# Antibody replacements at the surface of toxin YoeB

The target was toxin YoeB from Streptomyces coelicolor.

Target sequence: MRITFTSHGWEDYVHWAESDRKVTKRINRLIADIARDPFKGVGKPEPLKGDLSGYWSRRIDDTHRLVYKPTDDQLVIVQARYHY

Starting antibody Fv, with heavy and light chains each numbered sequentially: VH: QVQLVESGGGVVRPGRSLRLSCAASGFTFREYEMNWVRQAPGKGLEWVAYINNAGSNTYYRDSVKGRFTISRDDSKNTLYLQMNSLRTEDTAVYYCARSLKSLFYGLFDYGAMDVWGLGTTVTVSS VL: DIVMTQSPLSLSVTPGEPASISCRSSQSLLEDDGYNDLDWYLQKPGHSPQLLIYLASNRFSGVPDRFSGSGSGTEYTLKISRVEAEDVGVYYCMQDWDDPLTFGQGTKLEIK

Backbone model:
């Protein structure tokens, strides 16, 4: 499965990689668990609704969410900072 | 044949500087996060500094913040520790150590330190 | 900083007998993915440290199966089922839950 970042998702990821080792470690573990099972696992996976239908979220911490869209051949990361 | 070799240790007076180097071979250095760990004579292990694989994020123990700088040159497969304003309490053997990558978590899980160098001795005395 | 406390600080073991070393953390090292961010190292006399156990219970490659790690949360144990002469050295636990990384004070293992 390919891991794909949108421009926004990549910008968020780089922010953490440059500023917070613990959050980066958490995000990497979430991405690995999503690759195993996009719909169940760590971080309270939730399907999103409305304009974000087809997207899912997992909890990074109280403030931040990882927002992603699983497809047949890739996992698209669209946000890794703040709430949606 | 995975190997880390430290150099640059020596005997210096307080207030002086030293630069430690760690030459890496047998693995793709740019893919790994790296650490410096020290051990004072007859004492336990003490983590000193961390650098991520991109070189963009560093962290230091409080007692060395502002005095020590960890850096890397991926083109030379070399990790560095610039040590300024050295104190007698900085006297130790300094090890470089590679963070383990987990097969289950991908390339960015730094985990435990699986490869250690032989160490280089820094003695700070008046 | 997370304080790591090892017990005992020294032990003397007859060859072939078991040994047990405890490590306690000042806060939980358990992540919500079920992993405990606790590692064990051995430093043999005159050598640099070597990794034994990572994530509390996983033996590193090449480590004999007489070594095992267990525990969760704030309490962790390293066990050696049958101590051999080559096991002499100082054992350290280390947490990787939060920065700064911190080690226990070490447990010296000797042969009687």
């Amino acid at each position: 499965m390919r891991i794909t970042f949108t421009s926004h998702g990549w910008e968020d990821y780089v922010h953490w990689a440059e500023s917070d080792r613990k959050v980066t470690k958490r995000i990497n573990r979430l991405i690995a668990d999503i690759a195993r099972d996009p719909f169940k696992g760590v971080g309270k996976p939730e399907p999103l609704k409305g304009d974000l239908s087809g997207y899912w979220s997992r909890r990074i911490d109280d403030t931040h969410r990882l927002v992603y869209k699983p497809t047949d051949d890739q996992l698209v990361i669209v946000q890794a900072r703040y709430h949606y | 044949q995975v190997q880390l070799v430290e150099s640059g240790g020596g005997v210096v007076r307080p207030g002086r500087s030293l630069r430690l180097s760690c030459a890496a071979s047998g693995f793709t250095f740019r893919e790994y996060e790296m650490n410096w760990v020290r051990q004072a004579p007859g004492k336990g292990l003490e983590w000193v500094a961390y650098i991520n694989n991109a070189g963009s994020n560093t962290y230091y123990r409080d007692s060395v913040k502002g005095r020590f700088t960890i850096s890397r040159d991926d083109s030379k497969n070399t990790l560095y520790l610039q040590m300024n304003s050295l104190r007698t309490e900085d006297t130790a053997v300094y090890y470089c150590a590679r963070s383990l990558k987990s097969l289950f978590y991908g390339l960015f899980d730094y985990g435990a330190m699986d490869v250690w160098g032989l160490g280089t001795t820094v003695t700070v005395s008046s | 900083d997370i304080v790591m406390t090892q017990s005992p600080l020294s032990l003397s073991v007859t060859p072939g007998e078991p040994a047990s070393i405890s490590c306690r953390s000042s806060q939980s090292l358990l992540e919500d993915d079920g992993y405990n961010d606790l590692d064990w190292y051995l430093q043999k006399p005159g050598h640099s440290p070597q990794l034994l156990i990572y994530l509390a219970s996983n033996r590193f490659s090449g480590v004999p199966d007489r070594f095992s790690g267990s525990g969760s949360g704030t309490e962790y144990t390293l066990k050696i089922s049958r101590v051999e002469a080559e096991d002499v050295g100082v054992y350290y636990c280390m947490q990787d839950w939060d920065d700064p990384l911190t080690f226990g004070q070490g447990t010296k293992l000797e042969i009687k």

Every structure and every statement about binding here came from prediction, not measurement.

## Heavy CDR2 and light CDR1

Trial 1 combined heavy N57L and light D37E. Heavy Asn57 had rested against target Glu18, and light Asp37 had formed salt bridges with target Lys25 and Arg29. The pair was predicted to strengthen binding and was carried forward. Heavy Leu57 lay along target Glu18, Ser19, Asp20 and Arg21, light Glu37 kept both bridges, and heavy Glu33 gained one to target Arg21. Broader packing or a longer acidic reach may have helped, but neither replacement was tested alone.

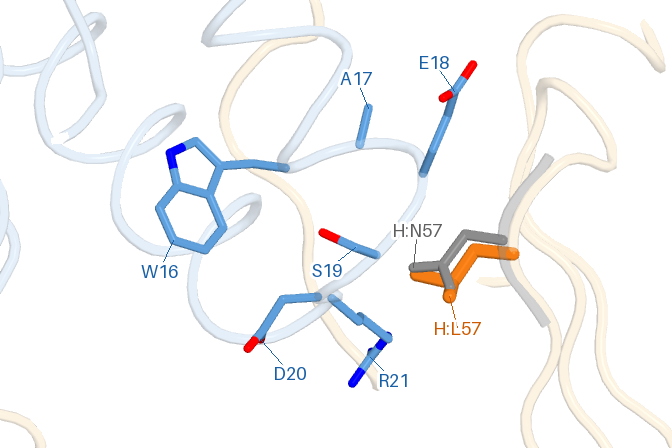
Heavy N57L beside target Trp16 to Arg21, with the old side chain gray, the new one orange and target residues blue. Dashes in these pictures mark polar contacts in a single prediction; some don't hold up in repeat predictions, and the text doesn't count them.

Trial 2 made light N36S, where the asparagine had no lasting contact with the target. Predicted binding was about the same, so the best design so far stood. The serine also stayed clear of the target, which probably explains the indifference, although contacts shifted elsewhere.

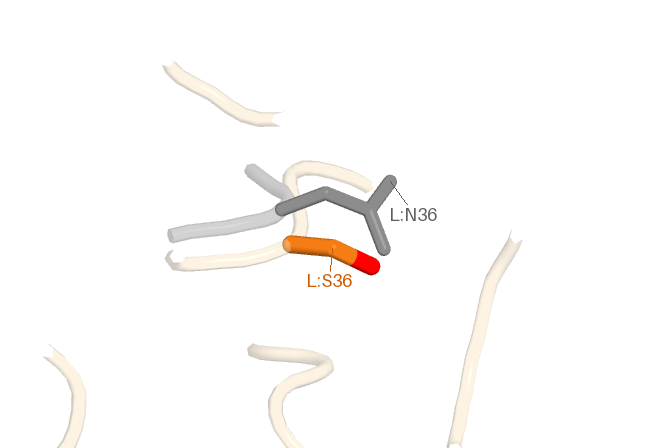
Light N36S, with no target residue near enough to draw.

## The CDR3 loops and their neighbours

Trial 3 paired heavy L107Y with light E31D. Heavy Leu107 had packed against target Ile31, while light Glu31 had grazed target Lys22 and Arg29. Modelled binding hardly moved, and neither replacement was kept. The tyrosine met target Ile3 instead, and the aspartate bridged to target Arg29, but heavy Glu33 and light Asp32 lost salt bridges. Gains and losses may have cancelled.

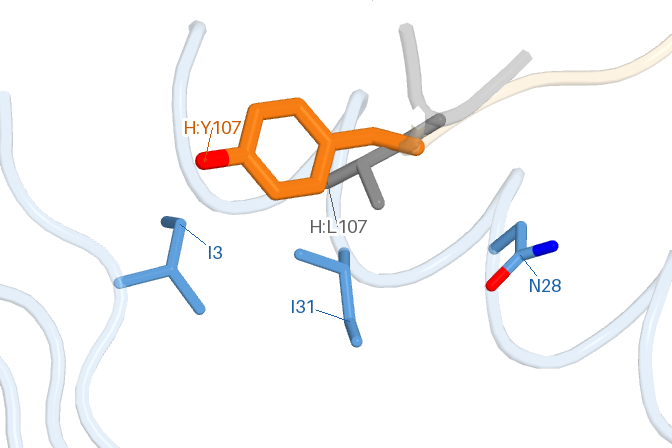
Heavy L107Y with target Ile3, Asn28 and Ile31.

Trial 4 brought together heavy S56W, Y105V and L107T. The serine had brushed target Ala17 and Glu18, the tyrosine had lain against target Ile3 and Ala35, and the leucine against target Ile31. The set was predicted to weaken binding and was dropped. Heavy Trp56 covered target Val14, Ala17 and Glu18, heavy Thr107 made backbone hydrogen bonds with target Tyr13 and Asn28, and heavy Val105 scarcely reached target Tyr13. These contacts perhaps failed to repay the lost hydrophobic packing.

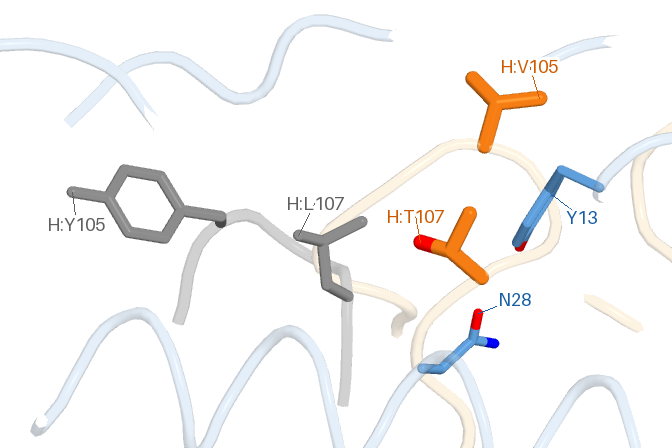
Heavy L107T and Y105V near target Tyr13 and Asn28, with the old binder laid onto the new pose.

Trial 5, light D98E, lengthened an aspartate that had only skimmed target Lys22. Predicted binding stayed level, and the replacement was set aside. The glutamate found no regular partner, suggesting that extra reach offered little here.

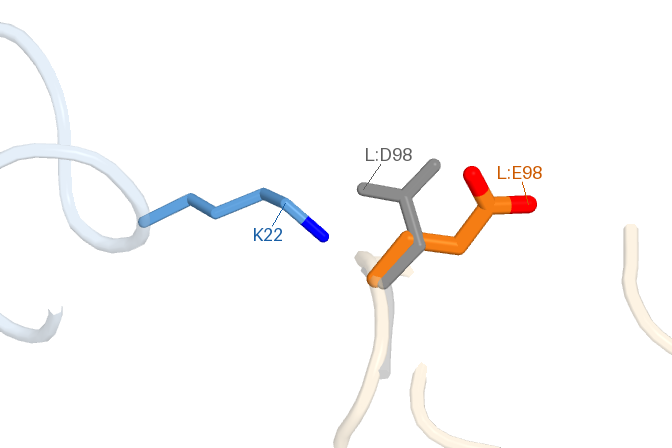
Light D98E near target Lys22.

## Heavy position 56 and target Glu18

Trial 6 tested heavy S56Y alone, replacing the serine at the fringe of target Ala17 and Glu18. It was predicted to weaken binding and was not kept. The tyrosine merely grazed target Glu18, and heavy Leu57 lost its packing on that residue. A bulky ring may have disturbed its neighbour while adding little itself.

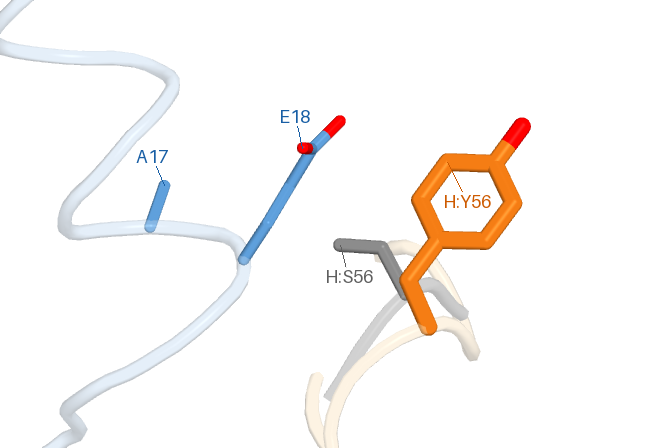
Heavy S56Y beside target Ala17 and Glu18.

Trial 7 combined heavy S56G and L57N with light D32S. Heavy Ser56 had made only its glancing contacts, heavy Leu57 had spanned target Glu18 to Arg21, and light Asp32 had bridged to target Arg26 and Arg59. Together they were predicted to weaken binding greatly, and all were discarded. No reliable pose emerged, so new contacts could not be read. Lost packing, lost charge and a more flexible loop were all plausible causes.

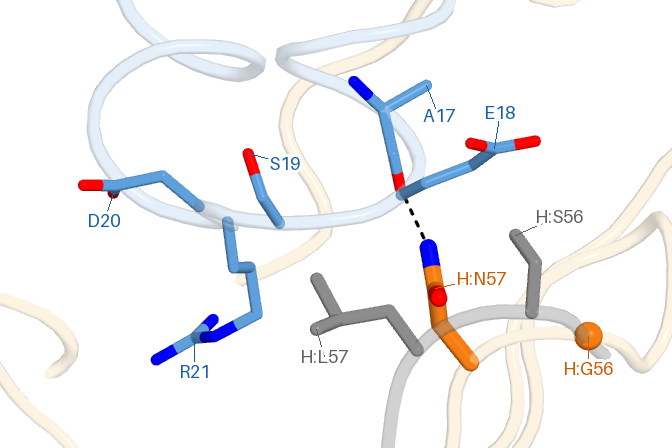
Heavy L57N and S56G with target Ala17 to Arg21.

Trial 8 tried heavy S56V at the same serine beside target Ala17 and Glu18. Computed binding was essentially unchanged, and serine stayed. The valine settled against target Glu18. Compared with tyrosine, this suggested that a compact side chain was tolerated, though its added contact brought no advantage.

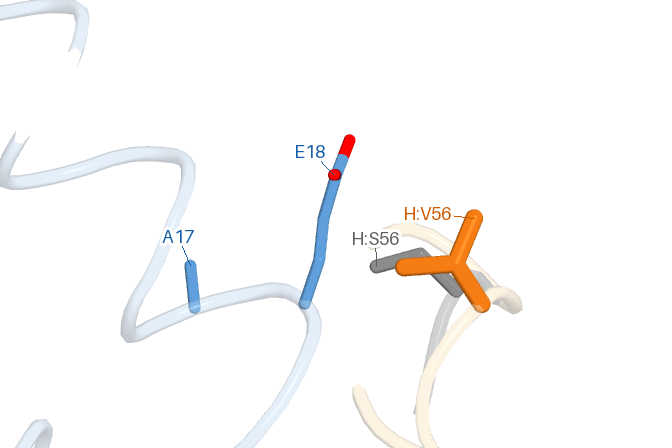
Heavy S56V beside target Ala17 and Glu18.

## Along the target helix bearing Lys25 and Arg29

Trial 9, light E37W, replaced the glutamate that bridged to target Lys25 and Arg29. It was predicted to weaken binding slightly, so glutamate remained. The tryptophan packed against both residues but could not pair with their charges. New salt bridges from light Glu31 to target Arg26 and Arg29 may have softened the loss.

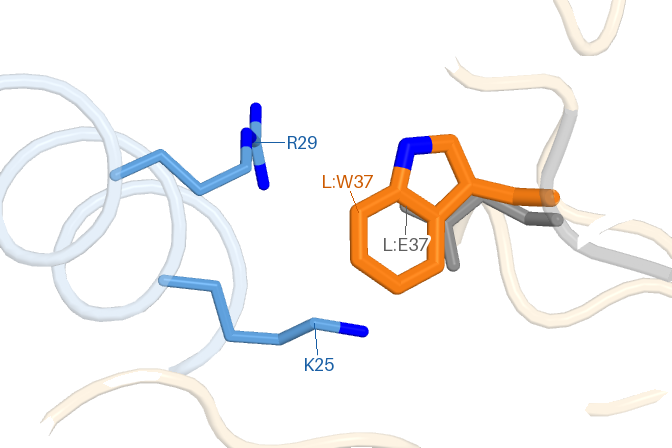
Light E37W with target Lys25 and Arg29.

Trial 10 made heavy F104W, enlarging a ring that had rested on target Ala32. The prediction showed no real change in binding, and phenylalanine was retained. The tryptophan held no consistent target contact, so the original packing probably contributed little.

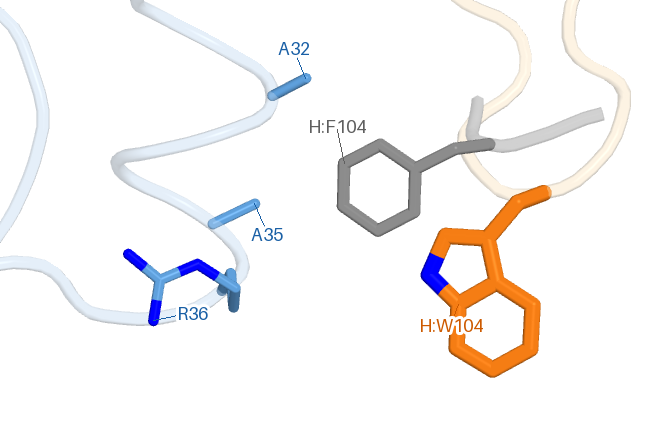
Heavy F104W near target Ala32, Ala35 and Arg36.

Trial 11 joined heavy D109Q to light L101W. Heavy Asp109 had made a hydrogen bond with target Asn28 and a backbone hydrogen bond with target Arg29, while light Leu101 had just reached target Arg21. Predicted binding held steady, and neither replacement was adopted. The glutamine kept both bonds and leaned on target Lys25, and the tryptophan packed against target Arg21. However, light Asp96 lost its salt bridges to those same two residues, possibly offsetting the new packing.

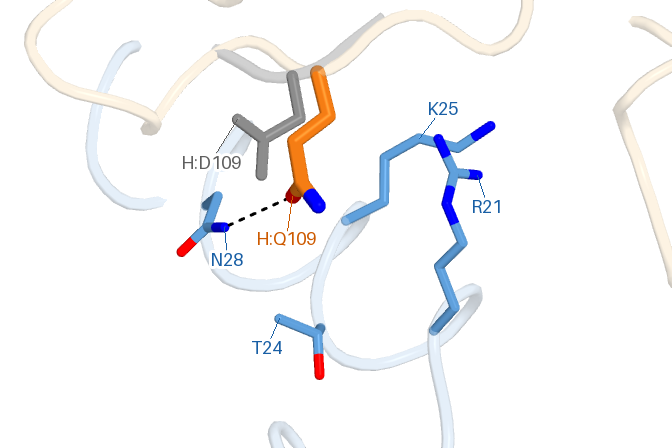
Heavy D109Q among target Arg21, Thr24, Lys25 and Asn28.

Trial 12 introduced heavy Y110D, where the tyrosine had lightly touched target Arg21 and Arg29. This was predicted to strengthen binding slightly and became the best design so far. The aspartate sat loosely near target Arg21, Lys25 and Arg29 without forming a salt bridge. The contacts did not explain the gain, though longer-range attraction to these positive charges might have contributed.

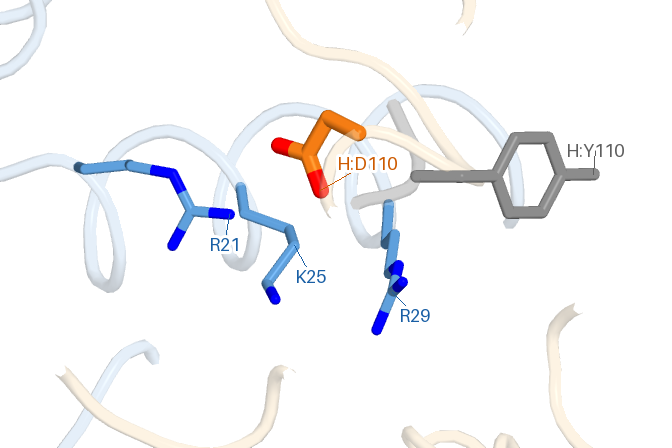
Heavy Y110D near target Arg21, Lys25 and Arg29.

## The aromatic positions of heavy CDR3

Trial 13 combined heavy F104V and D110A. In the updated model, heavy Phe104 had lain against target Phe5 and Tyr13, and heavy Asp110 had skirted target Arg21, Lys25 and Arg29. Binding was predicted to be much the same, and the pair was left behind. The valine packed against target Ala32, and the alanine brushed target Arg29. Neither the ring nor the charge seemed essential, although opposing effects could have been hidden.

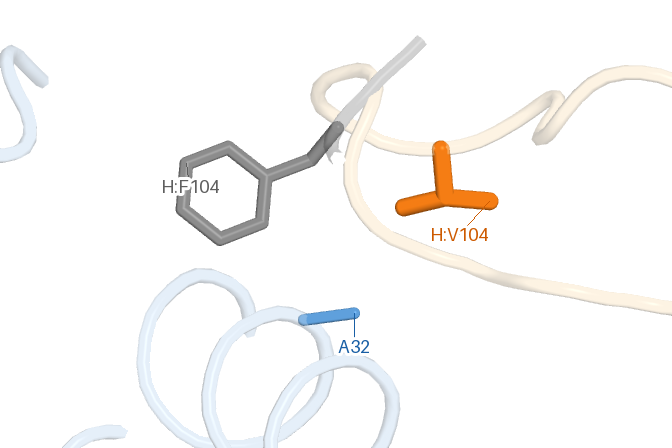
Heavy F104V near target Ala32, with the old binder laid onto the new pose.

Trial 14 isolated heavy Y105V, at a tyrosine that by then had no persistent target contact. Modelled binding was again similar, and tyrosine stayed. The valine only grazed target Ala32. This hinted that the other replacements had caused the loss in trial 4, though the surrounding design had since changed.

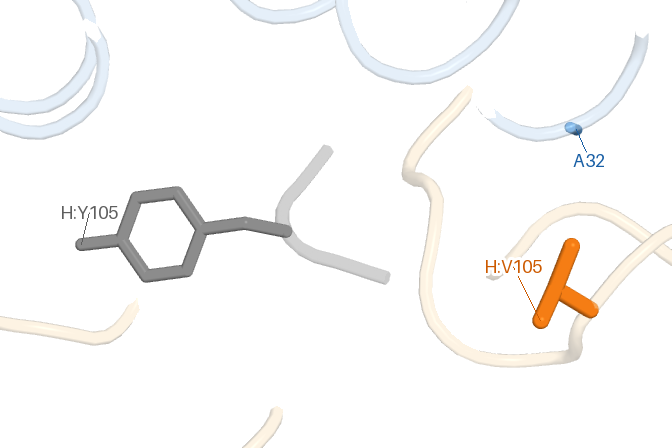
Heavy Y105V near target Ala32, with the old binder laid onto the new pose.

Trial 15 made heavy F108Y, heavy D110Y and light D99V. Heavy Phe108 had packed against target Arg29, heavy Asp110 had hovered near target Arg21, Lys25 and Arg29, and light Asp99 had scarcely met target Arg21. The combination was predicted to strengthen binding and was kept. Heavy Tyr108 covered target Asn28 as well as Arg29, while heavy Tyr110 brushed target Arg29 and light Val99 brushed target Arg21. The wider packing may have helped, but no replacement could be credited individually.

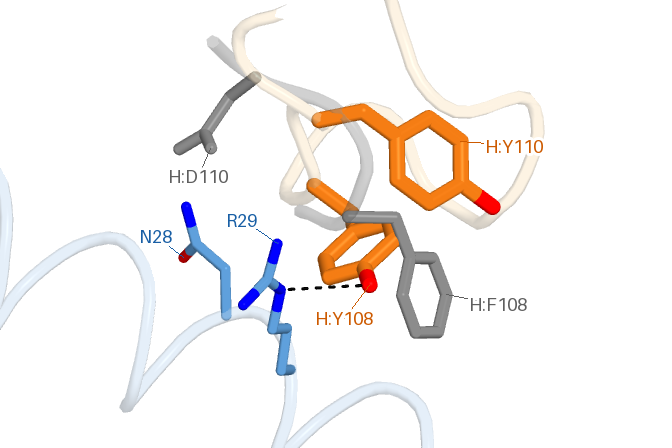
Heavy F108Y and D110Y near target Asn28 and Arg29, with the old binder laid onto the new pose.

## The whole interface

The best design overall came from trial 15. It carried heavy N57L and F108Y and light D37E and D99V, with heavy Tyr110 restored. It was predicted to bind far more strongly than the starting design, with moderate confidence in the modelled interface.

Final sequence: VH: QVQLVESGGGVVRPGRSLRLSCAASGFTFREYEMNWVRQAPGKGLEWVAYINNAGSLTYYRDSVKGRFTISRDDSKNTLYLQMNSLRTEDTAVYYCARSLKSLFYGLYDYGAMDVWGLGTTVTVSS VL: DIVMTQSPLSLSVTPGEPASISCRSSQSLLEDDGYNELDWYLQKPGHSPQLLIYLASNRFSGVPDRFSGSGSGTEYTLKISRVEAEDVGVYYCMQDWDVPLTFGQGTKLEIK

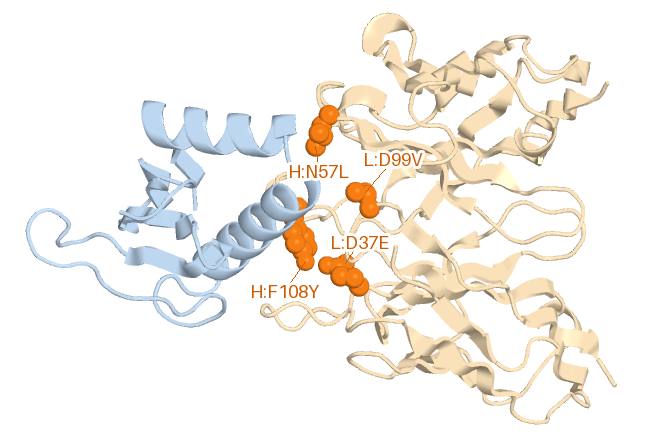
The final complex, with the target pale blue, the binder pale orange and side chains that differ from the start as orange spheres.

The predictions favored acidic light-chain residues facing the target's positive charges. Light Glu37 paired with target Lys25 and Arg29, and light Asp96 with target Arg21 and Lys25. Light Glu31, Asp32 and Asp33 paired with target Lys22, Arg59 and Arg29, respectively. Not every acid was needed, since light position 99 accepted valine in combination.

From the heavy chain, the predictions mainly favored packing: leucine at 57 along target Glu18 to Arg21, a hydrophobic side chain at 107 near target Ile3 and Ile31, and tyrosine at 108 over target Asn28 and Arg29. These preferences all came from combined replacements. Heavy Tyr50 and Tyr59 against target Arg21, and light Trp97 against target Lys22, supplied further packing but were never varied.

The predictions argued for keeping heavy position 56 compact, as serine or valine, and against an aromatic ring there. They also disfavored trading the charge of light Glu37 for bulk and, most strongly, removing heavy Leu57 and light Asp32 together while placing glycine at heavy position 56.